# Reshaping a minibinder against an RloB-like protein

The target was an RloB-like protein from Bacillota, possibly a single domain of it. Its site spanned helices, strands and loops, mixing lysines and arginines with uncharged polar and hydrophobic side chains.

Target sequence: MNRRCVYYVEGECERQLINSLKEQPGMVVPGKVKVYNVIQKLIPKSQLLTIQKDSIVVFLIDTDVDETKYLSQNIDRIRKYCNNVHIVNLLQVLNFEDEIIRSTDVTKVSELTKSKSISNFKSDFCRMKTEDCRKLLERHHFDIDAIWCTRPPQSFEGFAEDNSKRIILKR

Starting binder, 64 residues: QSLAGLSDDELRRYVEDIRRRYAARNGLSEDGVSDELWDYLERMMSEILGRNDEDDDAEEARRQ

Structure prediction before any mutation:
Amino acid sequence: MNRRCVYYVEGECERQLINSLKEQPGMVVPGKVKVYNVIQKLIPKSQLLTIQKDSIVVFLIDTDVDETKYLSQNIDRIRKYCNNVHIVNLLQVLNFEDEIIRSTDVTKVSELTKSKSISNFKSDFCRMKTEDCRKLLERHHFDIDAIWCTRPPQSFEGFAEDNSKRIILKR
Amino acid sequence: QSLAGLSDDELRRYVEDIRRRYAARNGLSEDGVSDELWDYLERMMSEILGRNDEDDDAEEARRQ
Repeated sequence: MNRRCVYYVEGECERQLINSLKEQPGMVVPGKVKVYNVIQKLIPKSQLLTIQKDSIVVFLIDTDVDETKYLSQNIDRIRKYCNNVHIVNLLQVLNFEDEIIRSTDVTKVSELTKSKSISNFKSDFCRMKTEDCRKLLERHHFDIDAIWCTRPPQSFEGFAEDNSKRIILKR
Repeated sequence: QSLAGLSDDELRRYVEDIRRRYAARNGLSEDGVSDELWDYLERMMSEILGRNDEDDDAEEARRQ
């Protein structure tokens, strides 16, 4: 069954990850990926009115900042302005790097990209071609069932359901 | 065609209709809308929703 998604992701590395998963046919629900910090700002009404009926809206966010006001407001605004949309929160505990370590065989993220240091990891990961990123994740045994399923900090528990499986098409 | 007077529901349906016609014309499924068309529709909606802010400011100034 084909579903429609719009992914609102924390940063460029998250966009790269989702794009890499989309390149494997039948891995995740296809859809547009936007870099947009839904923890720190409201989604414009113009975007909300454009979201297709019956879509899945995915929030892929860090939990290292103890503030959920805008997240709550964005959820309420989606329910107000969108038609029959299902919201999925993918919570990174606490951030992208932590989730990469849990979902691959590396003990430091610099091992994944063969970066000179941990500080170069994000730049190197975001700049590689998406196909190369997919192959790199496969080489390091990326496990889709191990990502975004760690219990978040208390302030985010009201948003935490194990909804990652709602965007995974094949198991 | 005047889009400034449409309700939120009417605007949403207008966008949905554009997508549906595009998908039908190109033999695409309902999830086949390109990122470029999606970006265009968002820009169009942004212009519609924002275009009257200057007039609202002028009208408010006249009342005072």

Every structure and every effect on binding described here was computed, not measured. Each round applied one or two swaps to the parent, the best binder so far, and was judged against it.

## Round 1: E to D at position 30, L to E at position 49

The variant ranked far lower than the starting design. Binder L49, in helix 2, had rested against target K45, S46 and L49; glutamate hydrogen-bonded to that serine but left the leucine. Loop position 30 stayed peripheral. Charge in a packed position may have been costly, though neither swap was tested alone.

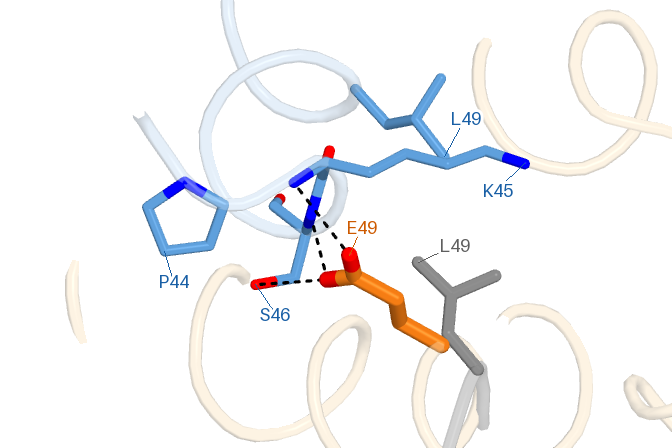
L (gray) to E (orange) at position 49, with target P44, K45, S46 and L49 in blue. Here and below, any dashes link polar atoms that lie close in one sampled model; the discussion ignores those that don't recur across predictions.

## Round 2: E to S at position 16, D to H at position 39

Predicted affinity fell sharply. Binder E16 had only grazed target K53, and serine made no lasting contact. Histidine lost the salt bridge from helix 2 to target K32, plausibly the greater cost, although binder D35 took over that lysine.

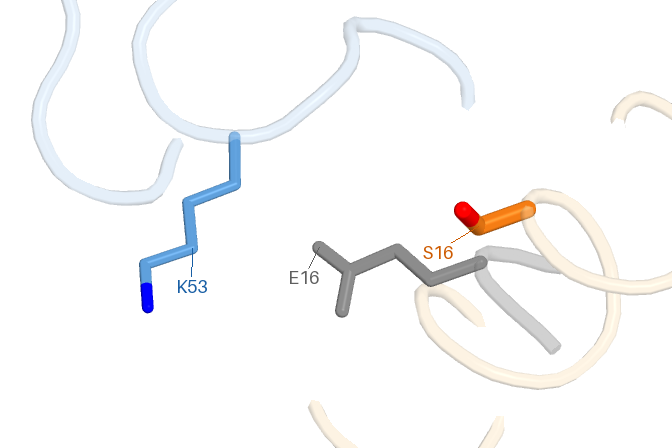
E to S at position 16, with target K53.

## Round 3: R to K at position 12, D to G at position 31

This pair ranked higher and became the parent. In helix 1, lysine kept arginine's contacts with target L49 and the Y81 backbone, adding packing and a hydrogen bond with target N83. Glycine, perhaps by freeing the loop, formed a backbone hydrogen bond to target R4, which aspartate had only brushed. Either swap could have helped.

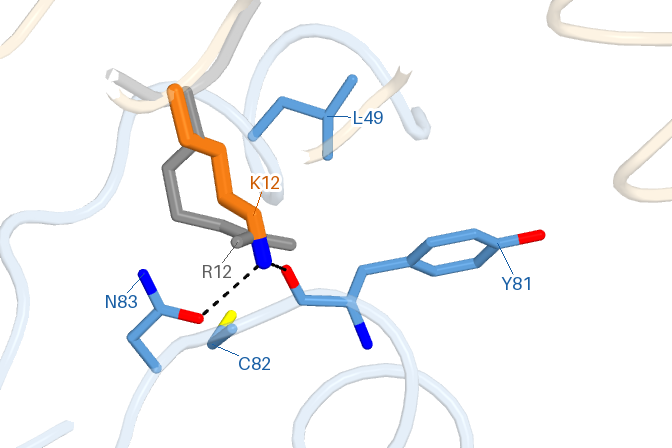
R to K at position 12, with target L49, Y81, C82 and N83.

## Round 4: L to M at position 11, R to K at position 19

Together these swaps were predicted to be very harmful. Binder L11 had scarcely met target L49, while binder R19 had hydrogen-bonded to the backbone of target T50 and leaned on target Q52. The variant could not be placed reliably, so its contacts offered no explanation.

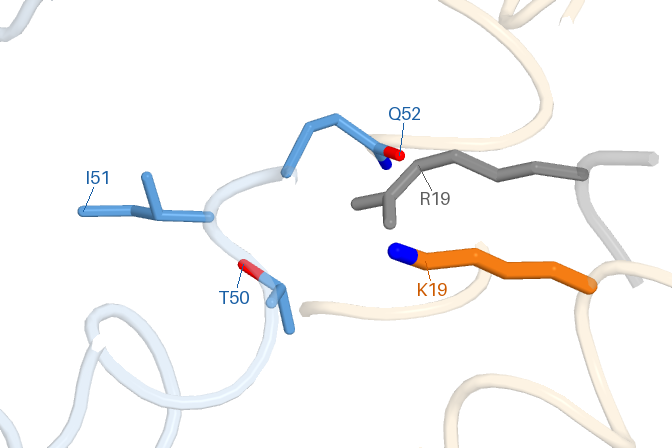
R to K at position 19, with target T50, I51 and Q52.

## Round 5: E to N at position 42

Asparagine ranked lower. The helix 2 glutamate had formed a salt bridge with target K34 and lain against target Q47 and T50. The shorter, neutral amide only hydrogen-bonded to the threonine, and new packing elsewhere apparently could not compensate.

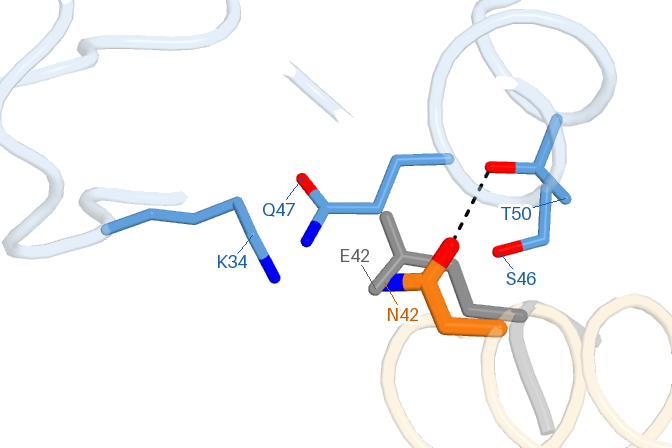
E to N at position 42, with target K34, Q47 and T50.

## Round 6: D to Y at position 57, Q to Y at position 64

Predicted affinity was essentially unchanged, and the parent stayed. Position 57, in helix 3, traded a salt bridge with target R77 for contact with target L42, while binder D56 picked up the arginine. The previously unengaged position 64 reached target K69 and Q73. Gains and losses may have cancelled.

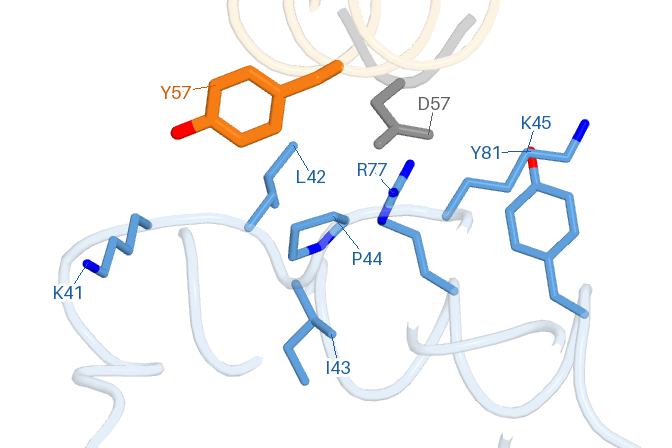
D to Y at position 57, with target L42, P44 and R77.

## Round 7: D to L at position 57

Predicted affinity rose, and leucine was carried forward. It gave up the bridge to target R77 and nestled against target L42 and P44, a nonpolar patch that probably suited it. Tyrosine had packed against only the first of these. Nearby, binder D53 gained a hydrogen bond to target S46, and binder D56 met target K45.

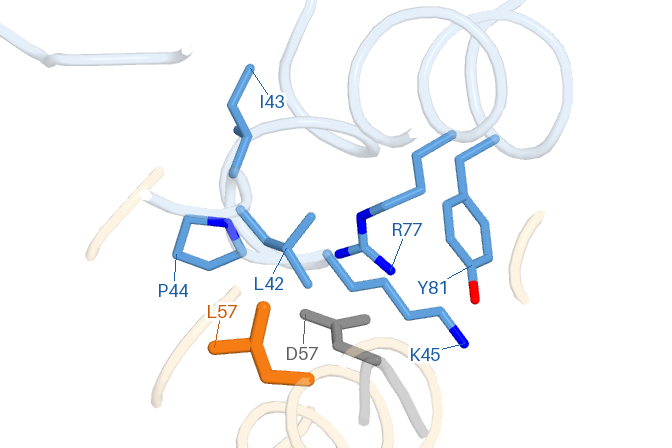
D to L at position 57, with target L42, P44 and R77.

## Round 8: M to T at position 45, L to W at position 49

The pair ranked far below the new parent. Threonine exchanged methionine's packing against target S46 and L49 for a hydrogen bond to that serine's backbone and contact with target T50. Tryptophan merely skimmed the surface leucine had covered, suggesting that one side chain was too short and the other too bulky.

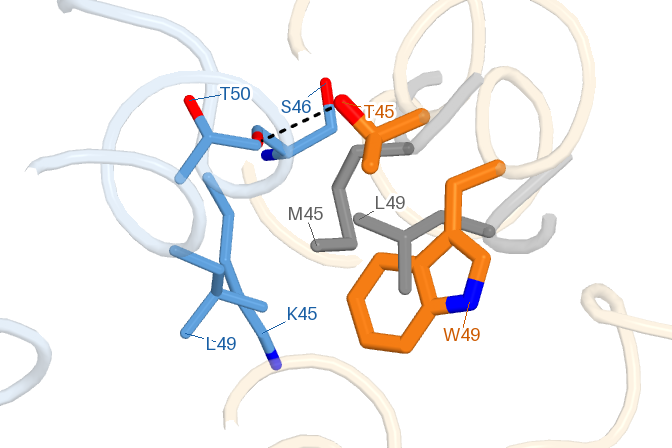
M to T at position 45 and L to W at position 49, with target K45, S46, L49 and T50.

## Round 9: E to Y at position 42

Tyrosine was predicted to be strongly harmful. It kept contact with target Q47 but lost target T50 and the bridge to target K34, and binder L49 also lost packing. The ring seemed to add a poor fit to the cost of removing the charge.

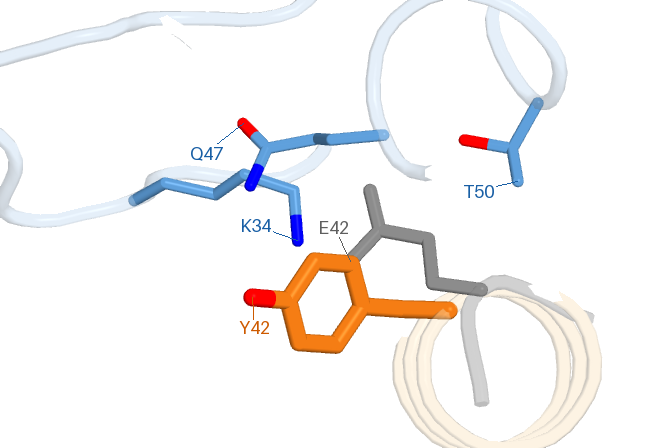
E to Y at position 42, with target K34, Q47 and T50.

## Round 10: D to Y at position 8, R to P at position 63

Predicted affinity fell steeply. Tyrosine added packing and hydrogen bonds around target L48, L49 and Y81, but sacrificed aspartate's salt bridge with target K45. Proline replaced a marginal arginine and may have distorted helix 3, which lost hydrogen bonds to target Q73 and Y81. Either swap could have been responsible.

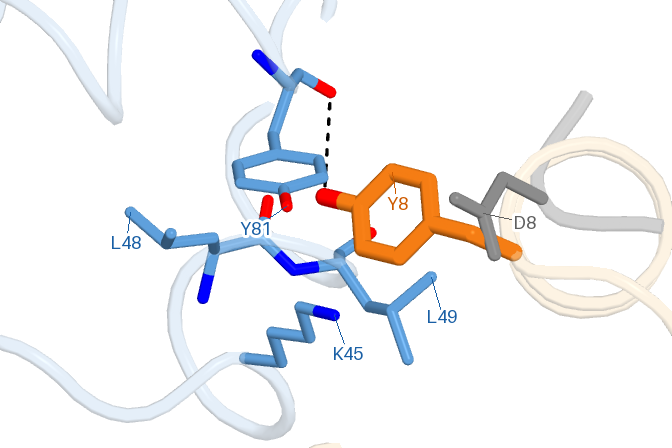
D to Y at position 8, with target K45, L48, L49 and Y81.

## Round 11: D to E at position 39, E to V at position 60

This variant ranked lower. Position 39 kept its bridge to target K32. Valine still touched target L42 but lost the packing against target R77 and the hydrogen bonds to target Q73, making it the likelier, though unproven, cause.

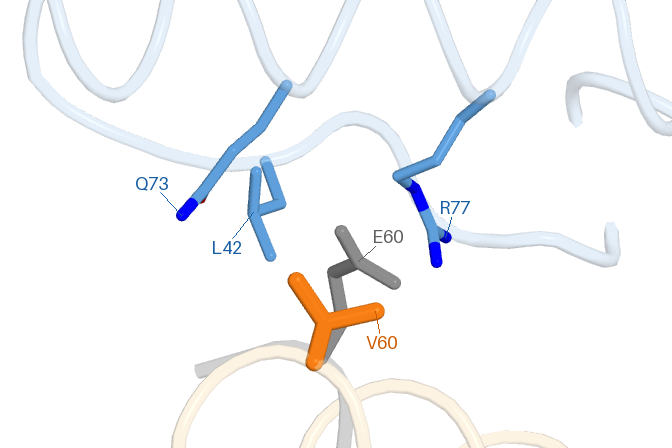
E to V at position 60, with target L42, Q73 and R77.

## Round 12: D to V at position 8

Valine ranked far lower. It lay against target K80 and Y81, abandoning target L49 and the bridge to target K45. Contacts of binder K12 and G31 changed too, suggesting that the charge pair had helped position the whole binder.

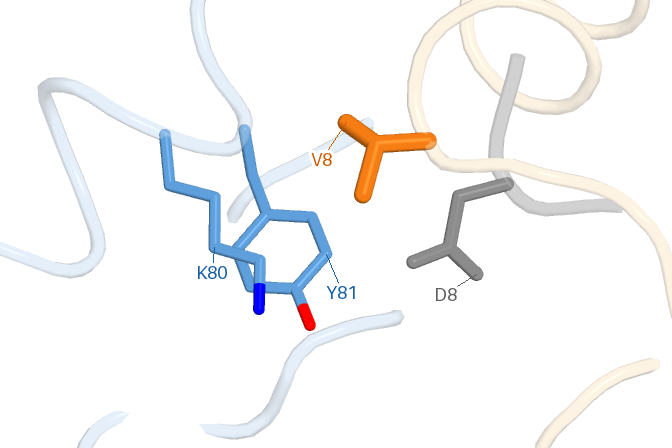
D to V at position 8, with target K80 and Y81 and the old binder laid onto the new pose.

## Round 13: D to E at position 8

Predicted affinity fell, though less than with valine. Glutamate preserved the bridge to target K45 and contact with target L49, and reached target Y81, against which binder D56 stopped packing. Length evidently mattered alongside charge.

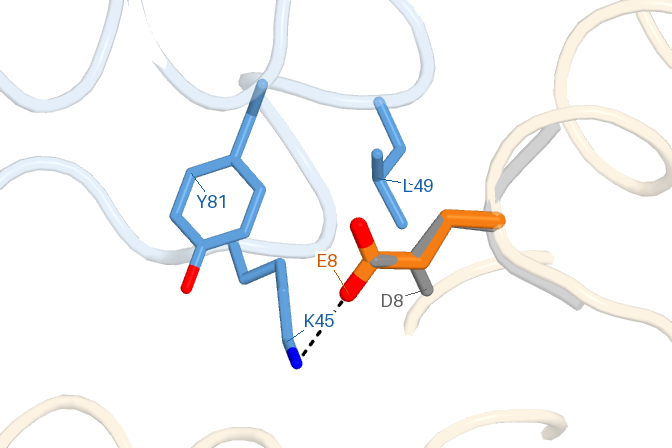
D to E at position 8, with target K45, L49 and Y81.

## Round 14: D to E at position 39, E to T at position 42

The combination was predicted to be very harmful. Threonine retained only the contact with target Q47, and binder E39 turned from target K32 to K34. These positions now supplied one acid for two lysines, a plausible reason for the decline.

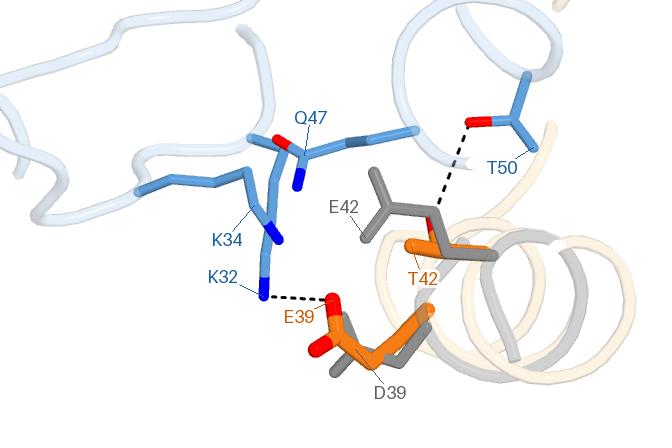
D to E at position 39 and E to T at position 42, with target K32, K34, Q47 and T50.

## Round 15: D to K at position 35

The charge reversal ranked far lower. Aspartate had only brushed target K32, and lysine found no stable partner. Such faint contacts did not explain the result; repulsion from the target's nearby positive charges might have contributed.

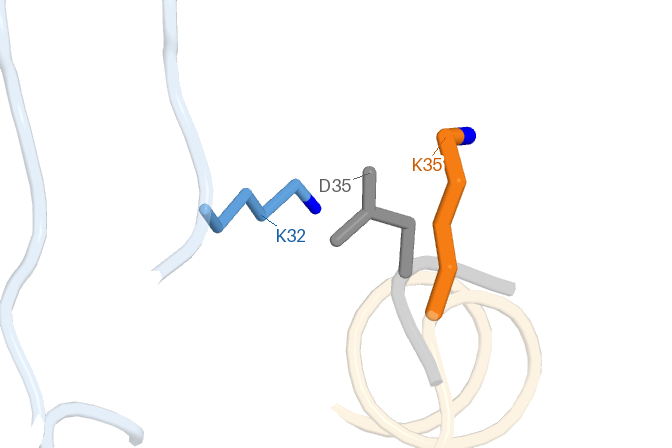
D to K at position 35, with target K32.

## Round 16: A to W at position 23, A to V at position 61

The pair was predicted to be helpful, and both swaps were kept. From helix 1, tryptophan reached target Q52, where alanine had made no contact, while valine remained at the fringe near target L42. Binder G31 gained a backbone hydrogen bond to target Q52, and binder L41 met target T50. Broader coverage may have helped, but neither swap was isolated.

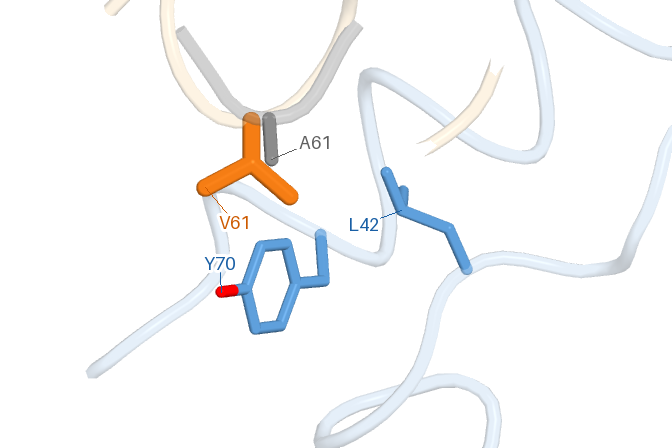
A to V at position 61, with target L42 and Y70.

## Round 17: W to E at position 38

This swap was predicted to be harmless, but brought no gain and was not kept. Tryptophan had covered target V6 and K32, whereas glutamate hardly reached target K32 and T50. Favorable charge, including a new bridge from binder E60 to target R77, may have offset the lost packing.

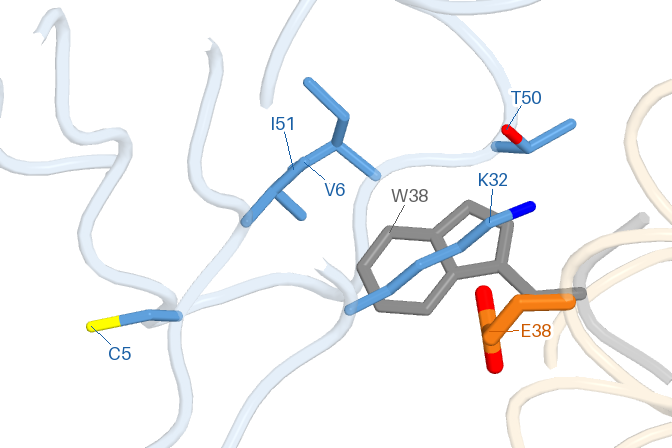
W to E at position 38, with target V6, K32 and T50.

## Round 18: M to F at position 45, L to E at position 49

Predicted affinity fell far below the parent's. Binder M45 and L49 had together covered target K45, S46, L49 and T50. No trustworthy pose emerged for the variant, so disruption of that packing remained an inference.

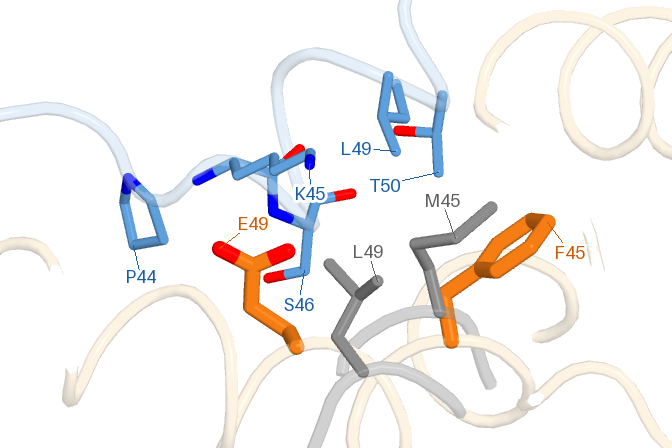
M to F at position 45 and L to E at position 49, laid onto the parent's pose, with target K45, S46, L49 and T50.

## The resulting design

The best design came from round 16 and ranked far higher than the start, with a confidently predicted interface. It carried R to K at position 12, A to W at position 23, D to G at position 31, D to L at position 57 and A to V at position 61.

Final sequence: QSLAGLSDDELKRYVEDIRRRYWARNGLSEGGVSDELWDYLERMMSEILGRNDEDDLAEEVRRQ

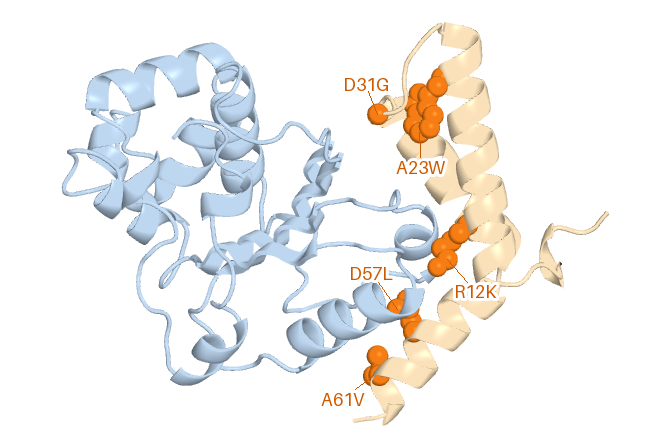
The final complex, with the target pale blue, the binder pale orange and side chains that differ from the start as orange spheres.

## What this target wanted from a binder

The predictions favored acids facing the target's lysines: binder D8 at target K45, binder E42 at target K34 and, less directly established, binder D35 and D39 at target K32. They also favored aliphatic packing, with binder M45 and L49 along the target helix bearing S46, and binder L57 against target L42 and P44.

Binder K12, R19, G31 and E60 supplied hydrogen bonds, and binder W23 extended the packing, although these were tested only in paired swaps. Position 38 tolerated either tryptophan or glutamate.

The predictions disfavored lengthening or neutralizing the acid at position 8, removing the charge at 42 and placing lysine at 35. Paired swaps also argued against aromatic or polar replacements at 45 and 49. Extra contacts generally failed to repay a lost salt bridge to one of the target's lysines.